# Minibinder mutations against an Actinomycetes N-acetyltransferase

The target was an N-acetyltransferase from Actinomycetes.

Target sequence: MTATDQGRTLLRDGRTLTWERTSWDDPRGEALRTAMDAEIGPRYATLRGDSPRPAPPTTEDVAFLLLALVDGEVAATGTLRRLPDRWEVKRLFIDAGHRRLGLASAVLEQLEEGAREQGATELFLQTGNRQPEAIALYERQGWERVPVFAPYDPADGISVCFRKPLPA

Starting binder sequence: GRIYRIRKEEYDALLEKAKKEGVTFEEFKAAMLKTVKENGLDVELNEPVLRYMYDEVQDGLTFDDLIDDMSQQ

Folding the sequences together gives this model.
């Protein structure tokens, strides 16, 4: 499925940022998620993993997978999915070769807009307590800490959850 | 928010120190852990996290540069 061009942005280094919305099973998204797991995994290798793993996103609960493209190269991803009672951002990752361009903030803004288009009045996310850079970014971008919500386990020693209102 | 401002202030101060006279990993680790503890911040700075952040400070990146590289499970 070809996503609608959400606009063109000139990055500070002169390259062009464009957007594509696609499905959860797009192989480009899978490649970025694999790179993410390899990069982030060591931060969590020493935790005892007795908590049940939350169900991963599926093609049925994902509204769209977002790709950021820099001069046509896939540079970043994020996912908007519907949980039974809320909209959630998942699996945000910036390719190692496309950092320091503000892409994390840009991906979040696009996911917030996509959530508004779905009628959402608020957006949620879960991250890990060993990703302090993500926690700081969310706080800077106006997200507020909330109690851990399903399917995440408040006793897992990992989960940090946030909410952002989406005014019309 | 408060976590962002506290963490940015400490990290960017360590960046300035690294530029002027250098900062060892152990000095960096001690300062970062102290800031988290004294302010009750809900983050865990284990060895891989600290090594990642130390490499960024050694490369001259500001805290804002670092957080723009984030990822989320």
């Amino acid at each position: 499925m070809t996503a609608t061009d959400q606009g063109r942005t000139l990055l500070r280094d002169g390259r062009t940022l464009t957007w594509e919305r696609t499905s959860w099973d797009d192989p480009r998204g899978e490649a970025l998620r694999t790179a993410m797991d390899a990069e982030i995994g060591p931060r969590y290798a020493t935790l005892r993993g007795d908590s049940p793993r939350p169900a991963p996103p599926t093609t049925e609960d994902v509204a769209f997978l977002l790709l950021a493209l820099v001069d046509g190269e896939v540079a970043a991803t994020g996912t908007l999915r519907r949980l039974p009672d809320r909209w959630e951002v998942k699996r945000l990752f910036i390719d190692a070769g496309h950092r320091r361009l503000g892409l994390a903030s840009a991906v979040l803004e696009q996911l917030e807009e996509g959530a508004r288009e779905q009628g959402a009045t608020e957006l949620f996310l879960q991250t890990g307590n060993r990703q302090p850079e993500a926690i700081a970014l969310y706080e800077r971008q106006g997200w507020e800490r909330v109690p851990v919500f399903a399917p995440y386990d408040p006793a897992d020693g990992i989960s940090v959850c946030f909410r952002k209102p989406l005014p019309a | 928010g408060r976590i962002y401002r506290i963490r940015k202030e400490e990290y960017d101060a360590l960046l300035e120190k690294a530029k002027k006279e250098g900062v060892t990993f152990e000095e960096f680790k001690a300062a970062m852990l102290k800031t988290v503890k004294e302010n009750g911040l809900d983050v865990e700075l284990n060895e891989p996290v600290l090594r990642y952040m130390y490499d960024e400070v050694q490369d001259g990146l500001t805290f804002d540069d670092l957080i723009d590289d984030m990822s989320q499970q």

All structures and binding outcomes were computational predictions, and none was measured.

## Glutamate in place of Asp68

Asp68, in the binder's fourth helix, lay against target Gly102 and formed a salt bridge with Arg140. Glutamate was predicted to boost binding greatly, and this mutant became the parent sequence.

Glu68 kept those contacts and added hydrogen bonds to target Ser105 and the backbone of Ala104 and Ser105. Binder Asp65 also gained a salt bridge with target Arg12. The extra methylene probably let the carboxylate reach new partners without leaving Arg140.

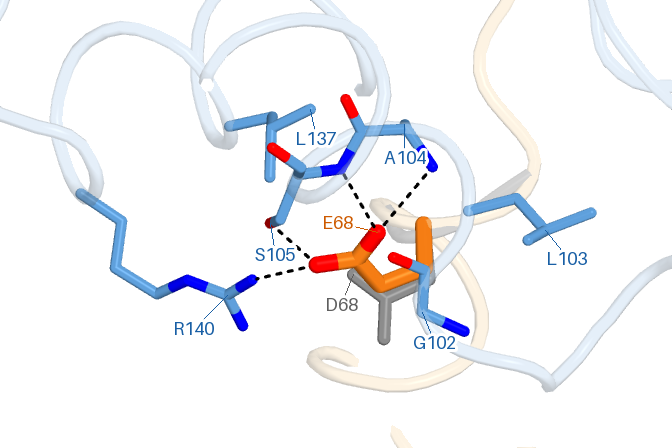
Binder Asp68 (gray) and its glutamate replacement (orange), with target residues including Gly102, Ala104, Ser105 and Arg140 (blue). In every panel, a dashed line is a polar contact in that particular model; a bond that most other predictions lack is treated as absent in the text.

## Valine in place of Leu61

Leu61, in a binder loop, rested against target Arg100. The mutant ranked better and was carried forward. Valine kept that contact, while binder Arg7 lost its hydrogen bond and packing with target Pro132, and binder Asn46 its packing with target Arg130. These changes did not explain the gain.

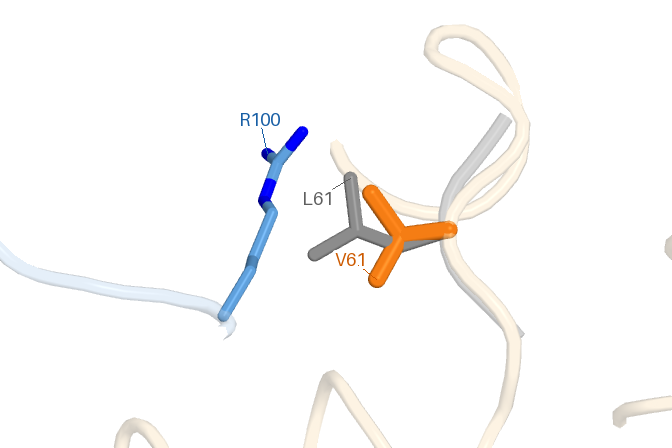
Valine in place of binder Leu61, beside target Arg100.

## Asparagine in place of Asp69

Asp69, in the binder's fourth helix, touched target Arg99 and hydrogen-bonded to the Arg100 backbone. Predicted binding was essentially unchanged, so aspartate stayed. Asparagine made the same contacts, suggesting that the negative charge was dispensable.

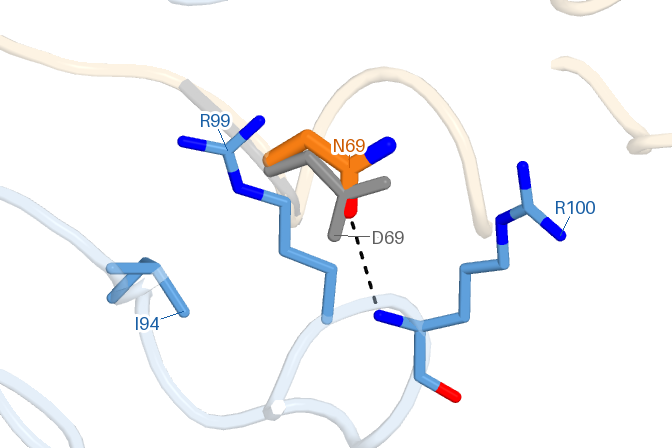
Asparagine in place of binder Asp69, with target Ile94, Arg99 and Arg100.

## Histidine in place of Asp64

On the same helix, binder Asp64 formed a salt bridge with target Arg140. Histidine was predicted to impair binding severely and was dropped. No reliable bound structure emerged, so loss of the charge pair was only a plausible cause.

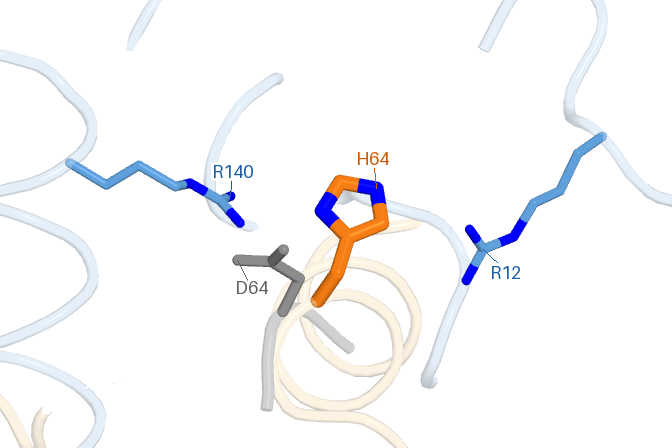
Histidine in place of binder Asp64, overlaid on the parent pose with target Arg12 and Arg140.

## Arginine in place of Asp69

Binder Asp69 still contacted target Arg99 and the Arg100 backbone. This mutant ranked far worse and was discarded. Its placement on the target was uncertain. Since neutral asparagine had been tolerated, the likely problem was added bulk or positive charge beside the target's arginines.

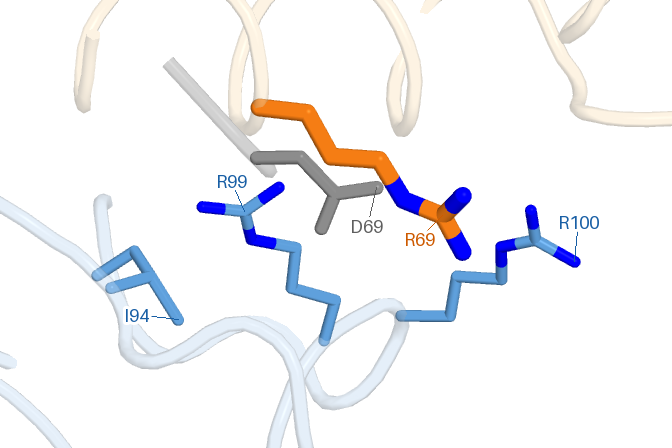
Arginine in place of binder Asp69, overlaid on the parent pose with target Ile94, Arg99 and Arg100.

## Leucine in place of Arg7

Arg7, in the binder's first helix, by now only grazed target Pro132. The mutant outperformed the parent sequence in silico and replaced it. Leu7 made equally little contact, while binder Tyr52 gained packing against target Glu133 and binder Ile3 lost packing against target Glu139. The benefit may have been indirect, as leucine's own contacts did not account for it.

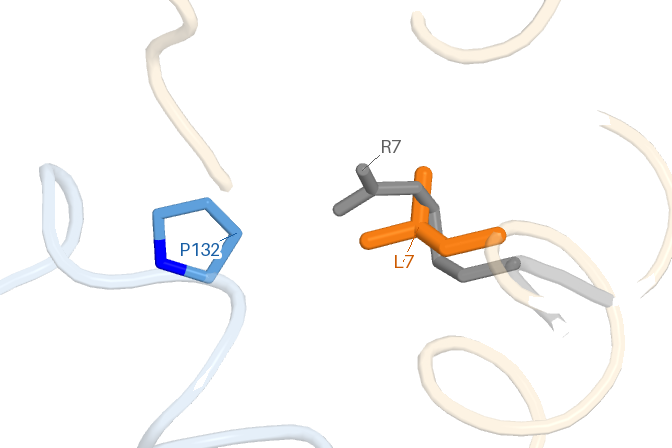
Leucine in place of binder Arg7, near target Pro132.

## Aspartate in place of Glu56

Glu56, in the binder's third helix, made a salt bridge with target Arg100. The mutant ranked about level and was not kept. Aspartate preserved the bridge, perhaps because the flexible arginine could meet an acid of either length.

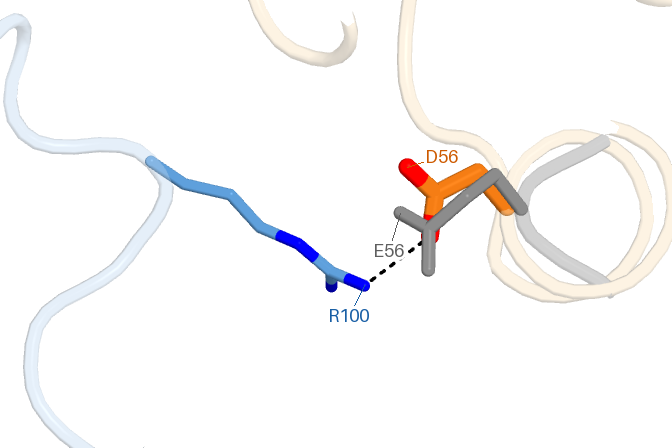
Aspartate in place of binder Glu56, beside target Arg100.

## Valine in place of Met70

Met70, in the binder's tail, nestled among target Leu92, Ala104, Glu133, Ala134, Leu137 and Tyr138. Valine made little difference to predicted binding, and methionine stayed.

The shorter side chain lost Ala104 and Tyr138 but held the rest. Binder Gln72 gained a hydrogen bond to the target Leu92 backbone, and binder Gln73 rearranged its bonding to target Arg91, possibly offsetting the lost packing.

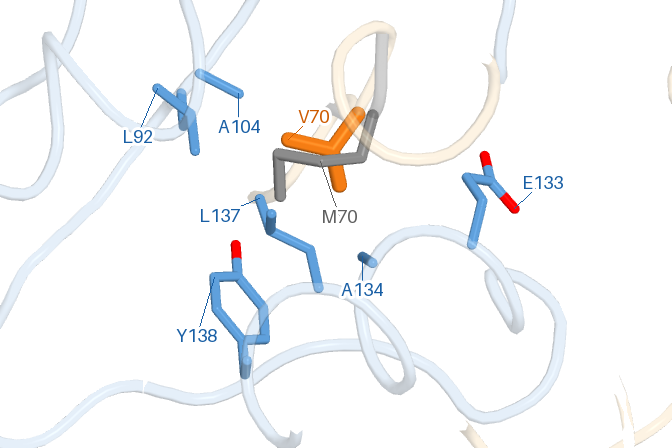
Valine in place of binder Met70, among target Leu92, Ala104, Glu133, Ala134, Leu137 and Tyr138.

## Asparagine in place of Asp69, with Leu7 present

In the updated parent sequence, Asp69 again met target Arg99 and the Arg100 backbone. The ranking hardly moved, and the mutation was left out. Asparagine reproduced those contacts, which probably sufficed, although binder Leu66 lost its packing against target Glu133.

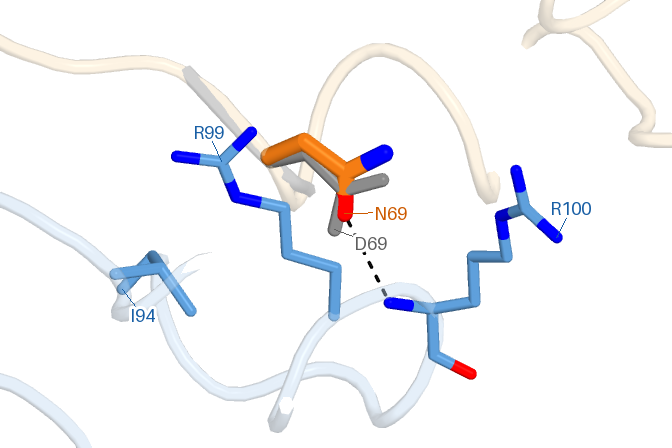
Asparagine in place of binder Asp69, near target Ile94, Arg99 and Arg100.

## Histidine in place of Gln72

Gln72, in the binder's tail, hydrogen-bonded to the backbone of target Val89 and Gln126 and paired its own backbone with that of Arg91 and Leu92. Histidine performed comparably in silico and was not adopted. It kept those bonds, added one to target Tyr138, and packed against Val89, Leu125, Gln126 and Tyr138. The shared backbone pairing may have mattered more than these additions.

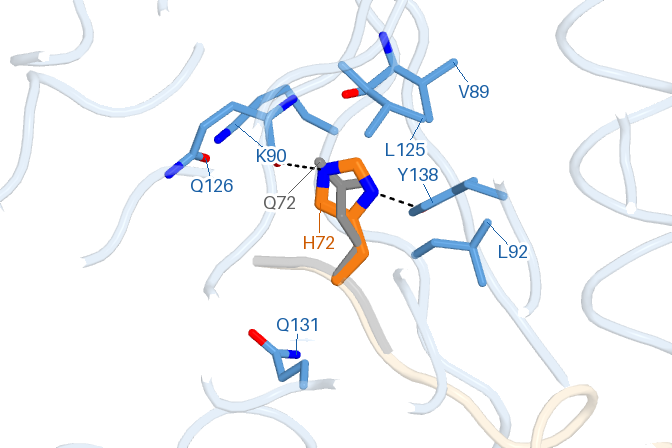
Histidine in place of binder Gln72, with target residues including Val89, Leu125, Gln126 and Tyr138.

## Proline in place of Glu68

Binder Glu68 touched target Gly102, hydrogen-bonded to Ala104 and Ser105, and bridged to Arg140. Proline was predicted to diminish binding sharply, so glutamate remained.

Pro68 merely brushed target Ile94, Arg100, Gly102 and Ala104. Binder Asp59 and Asp65 lost their respective salt bridges with target Arg100 and Arg12, and binder Leu66 parted from target Glu133. Removing the carboxylate probably did much of the damage, and proline, lacking a backbone amide hydrogen, may also have distorted the helix.

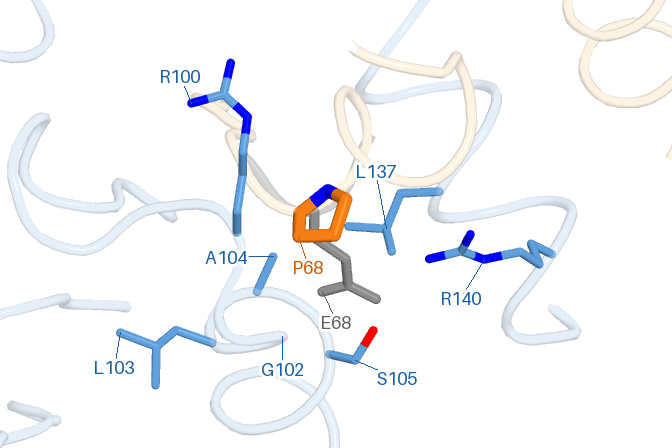
Proline in place of binder Glu68, with target residues including Gly102, Ala104, Ser105 and Arg140.

## Glycine in place of Asp42

Asp42, in a binder loop, formed a salt bridge with target Arg145. The mutation was predicted to be roughly neutral and was set aside. Glycine lost the bridge and only skimmed target Asn129, suggesting that this charge pair contributed little.

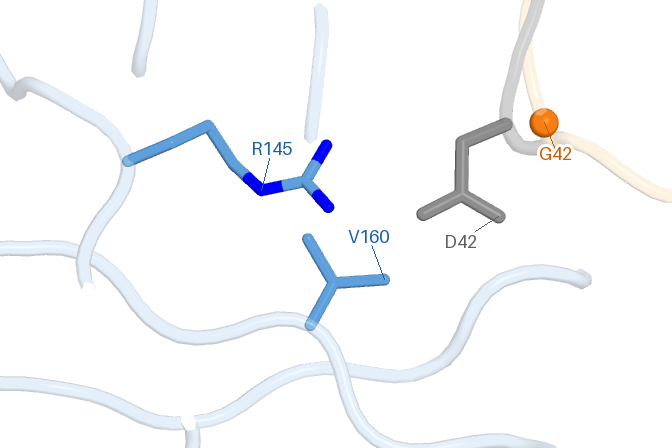
Glycine in place of binder Asp42, with target Arg145 and Val160.

## Tyrosine in place of Asp65

Asp65, in the binder's fourth helix, paired with target Arg12. The mutant ranked alongside the parent sequence, which was retained. Tyrosine leaned against target Arg100 instead, perhaps trading the salt bridge for packing of similar value.

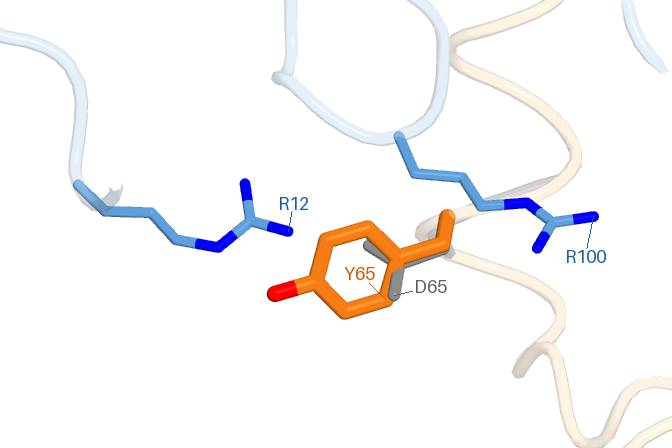
Tyrosine in place of binder Asp65, with target Arg12 and Arg100.

## Leucine in place of Gln72

Binder Gln72 hydrogen-bonded to the target backbone at Val89, Arg91, Leu92 and Gln126. No clear change in binding was predicted, and glutamine stayed. Leucine kept the backbone pairing with target Arg91 and Leu92 and exchanged the other bonds for packing against Val89, Lys90, Leu92 and Thr127. As with histidine, the main chain seemed to matter most.

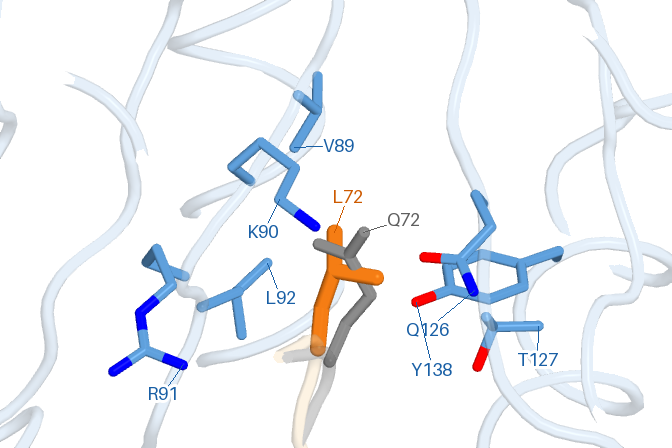
Leucine in place of binder Gln72, with target residues including Val89, Lys90, Arg91, Leu92 and Thr127.

## Alanine in place of Ser71

Ser71, in the binder's tail, sat against target Met36, Ile40 and Phe93, with its backbone hydrogen-bonded to Gln131. Alanine roughly matched it in silico and was not carried forward. All these contacts survived, so the hydroxyl appeared unnecessary.

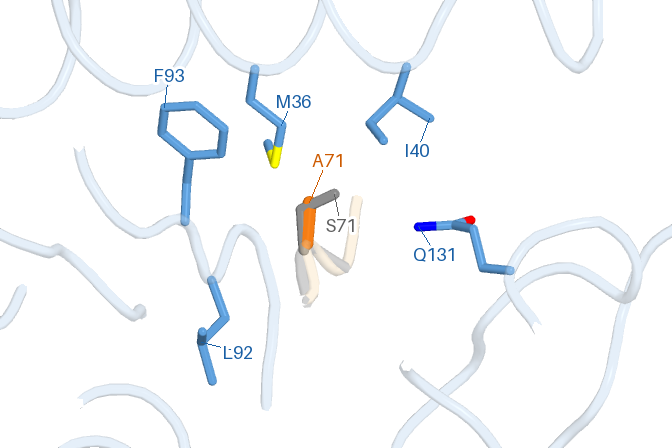
Alanine in place of binder Ser71, among target Met36, Ile40, Leu92, Phe93 and Gln131.

## Methionine in place of Gln73

The binder's C-terminal Gln73 touched target Ile40 and hydrogen-bonded through its backbone to Lys90 and Arg91. Methionine ranked about the same, leaving the parent sequence unchanged. It packed against target Tyr44 instead and still bonded to Lys90 and Arg91. Binder Gln72 gained packing against target Leu92 but lost its bond to Val89. The persistent backbone contacts probably explained the tolerance.

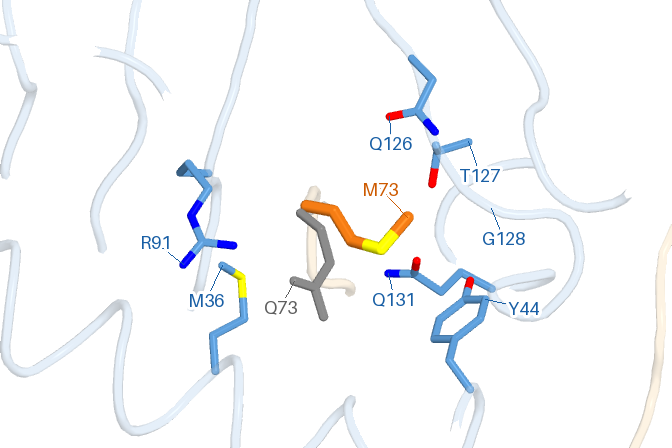
Methionine in place of binder Gln73, with target residues including Met36, Tyr44 and Arg91.

## The resulting design and what the predictions favored

The best design combined Glu68, Val61 and Leu7. It ranked far better than the starting binder, and its interface was predicted with confidence.

Final binder sequence: GRIYRILKEEYDALLEKAKKEGVTFEEFKAAMLKTVKENGLDVELNEPVLRYMYDEVQDGVTFDDLIEDMSQQ

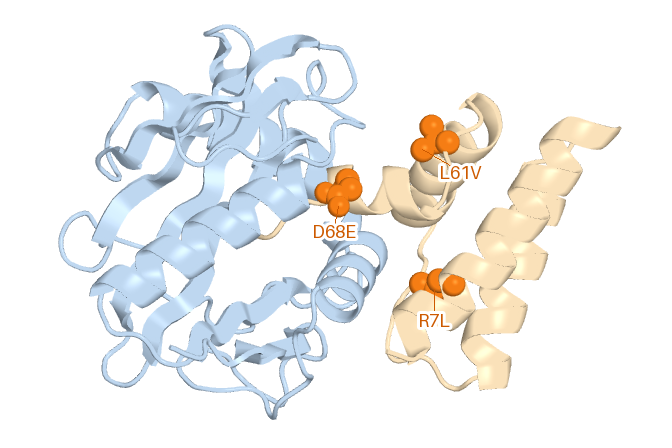
The final complex, with the target pale blue, the binder pale orange and the mutated side chains as orange spheres.

The predictions favored an acidic fourth helix facing the target's arginines. Binder position 68 did best with glutamate, long enough to link target Ala104 and Ser105 with Arg140. Position 64 favored aspartate over histidine, while position 69 accepted a small polar side chain, acidic or neutral. Outside that helix, Val61 and Leu7 were preferred for reasons the contacts left unclear.

The binder's tail supplied hydrophobic packing at position 70, with methionine or valine, and a small side chain at 71. Positions 72 and 73 held a target strand through backbone hydrogen bonds and tolerated different side chains. Binder Tyr4, Glu44, Val49 and Ile67 also lined the modelled interface but went untested, while the mutations at 42, 56 and 65 changed little. The choices to avoid, according to the predictions, all lay in the fourth helix: histidine at 64, proline at 68 and arginine at 69.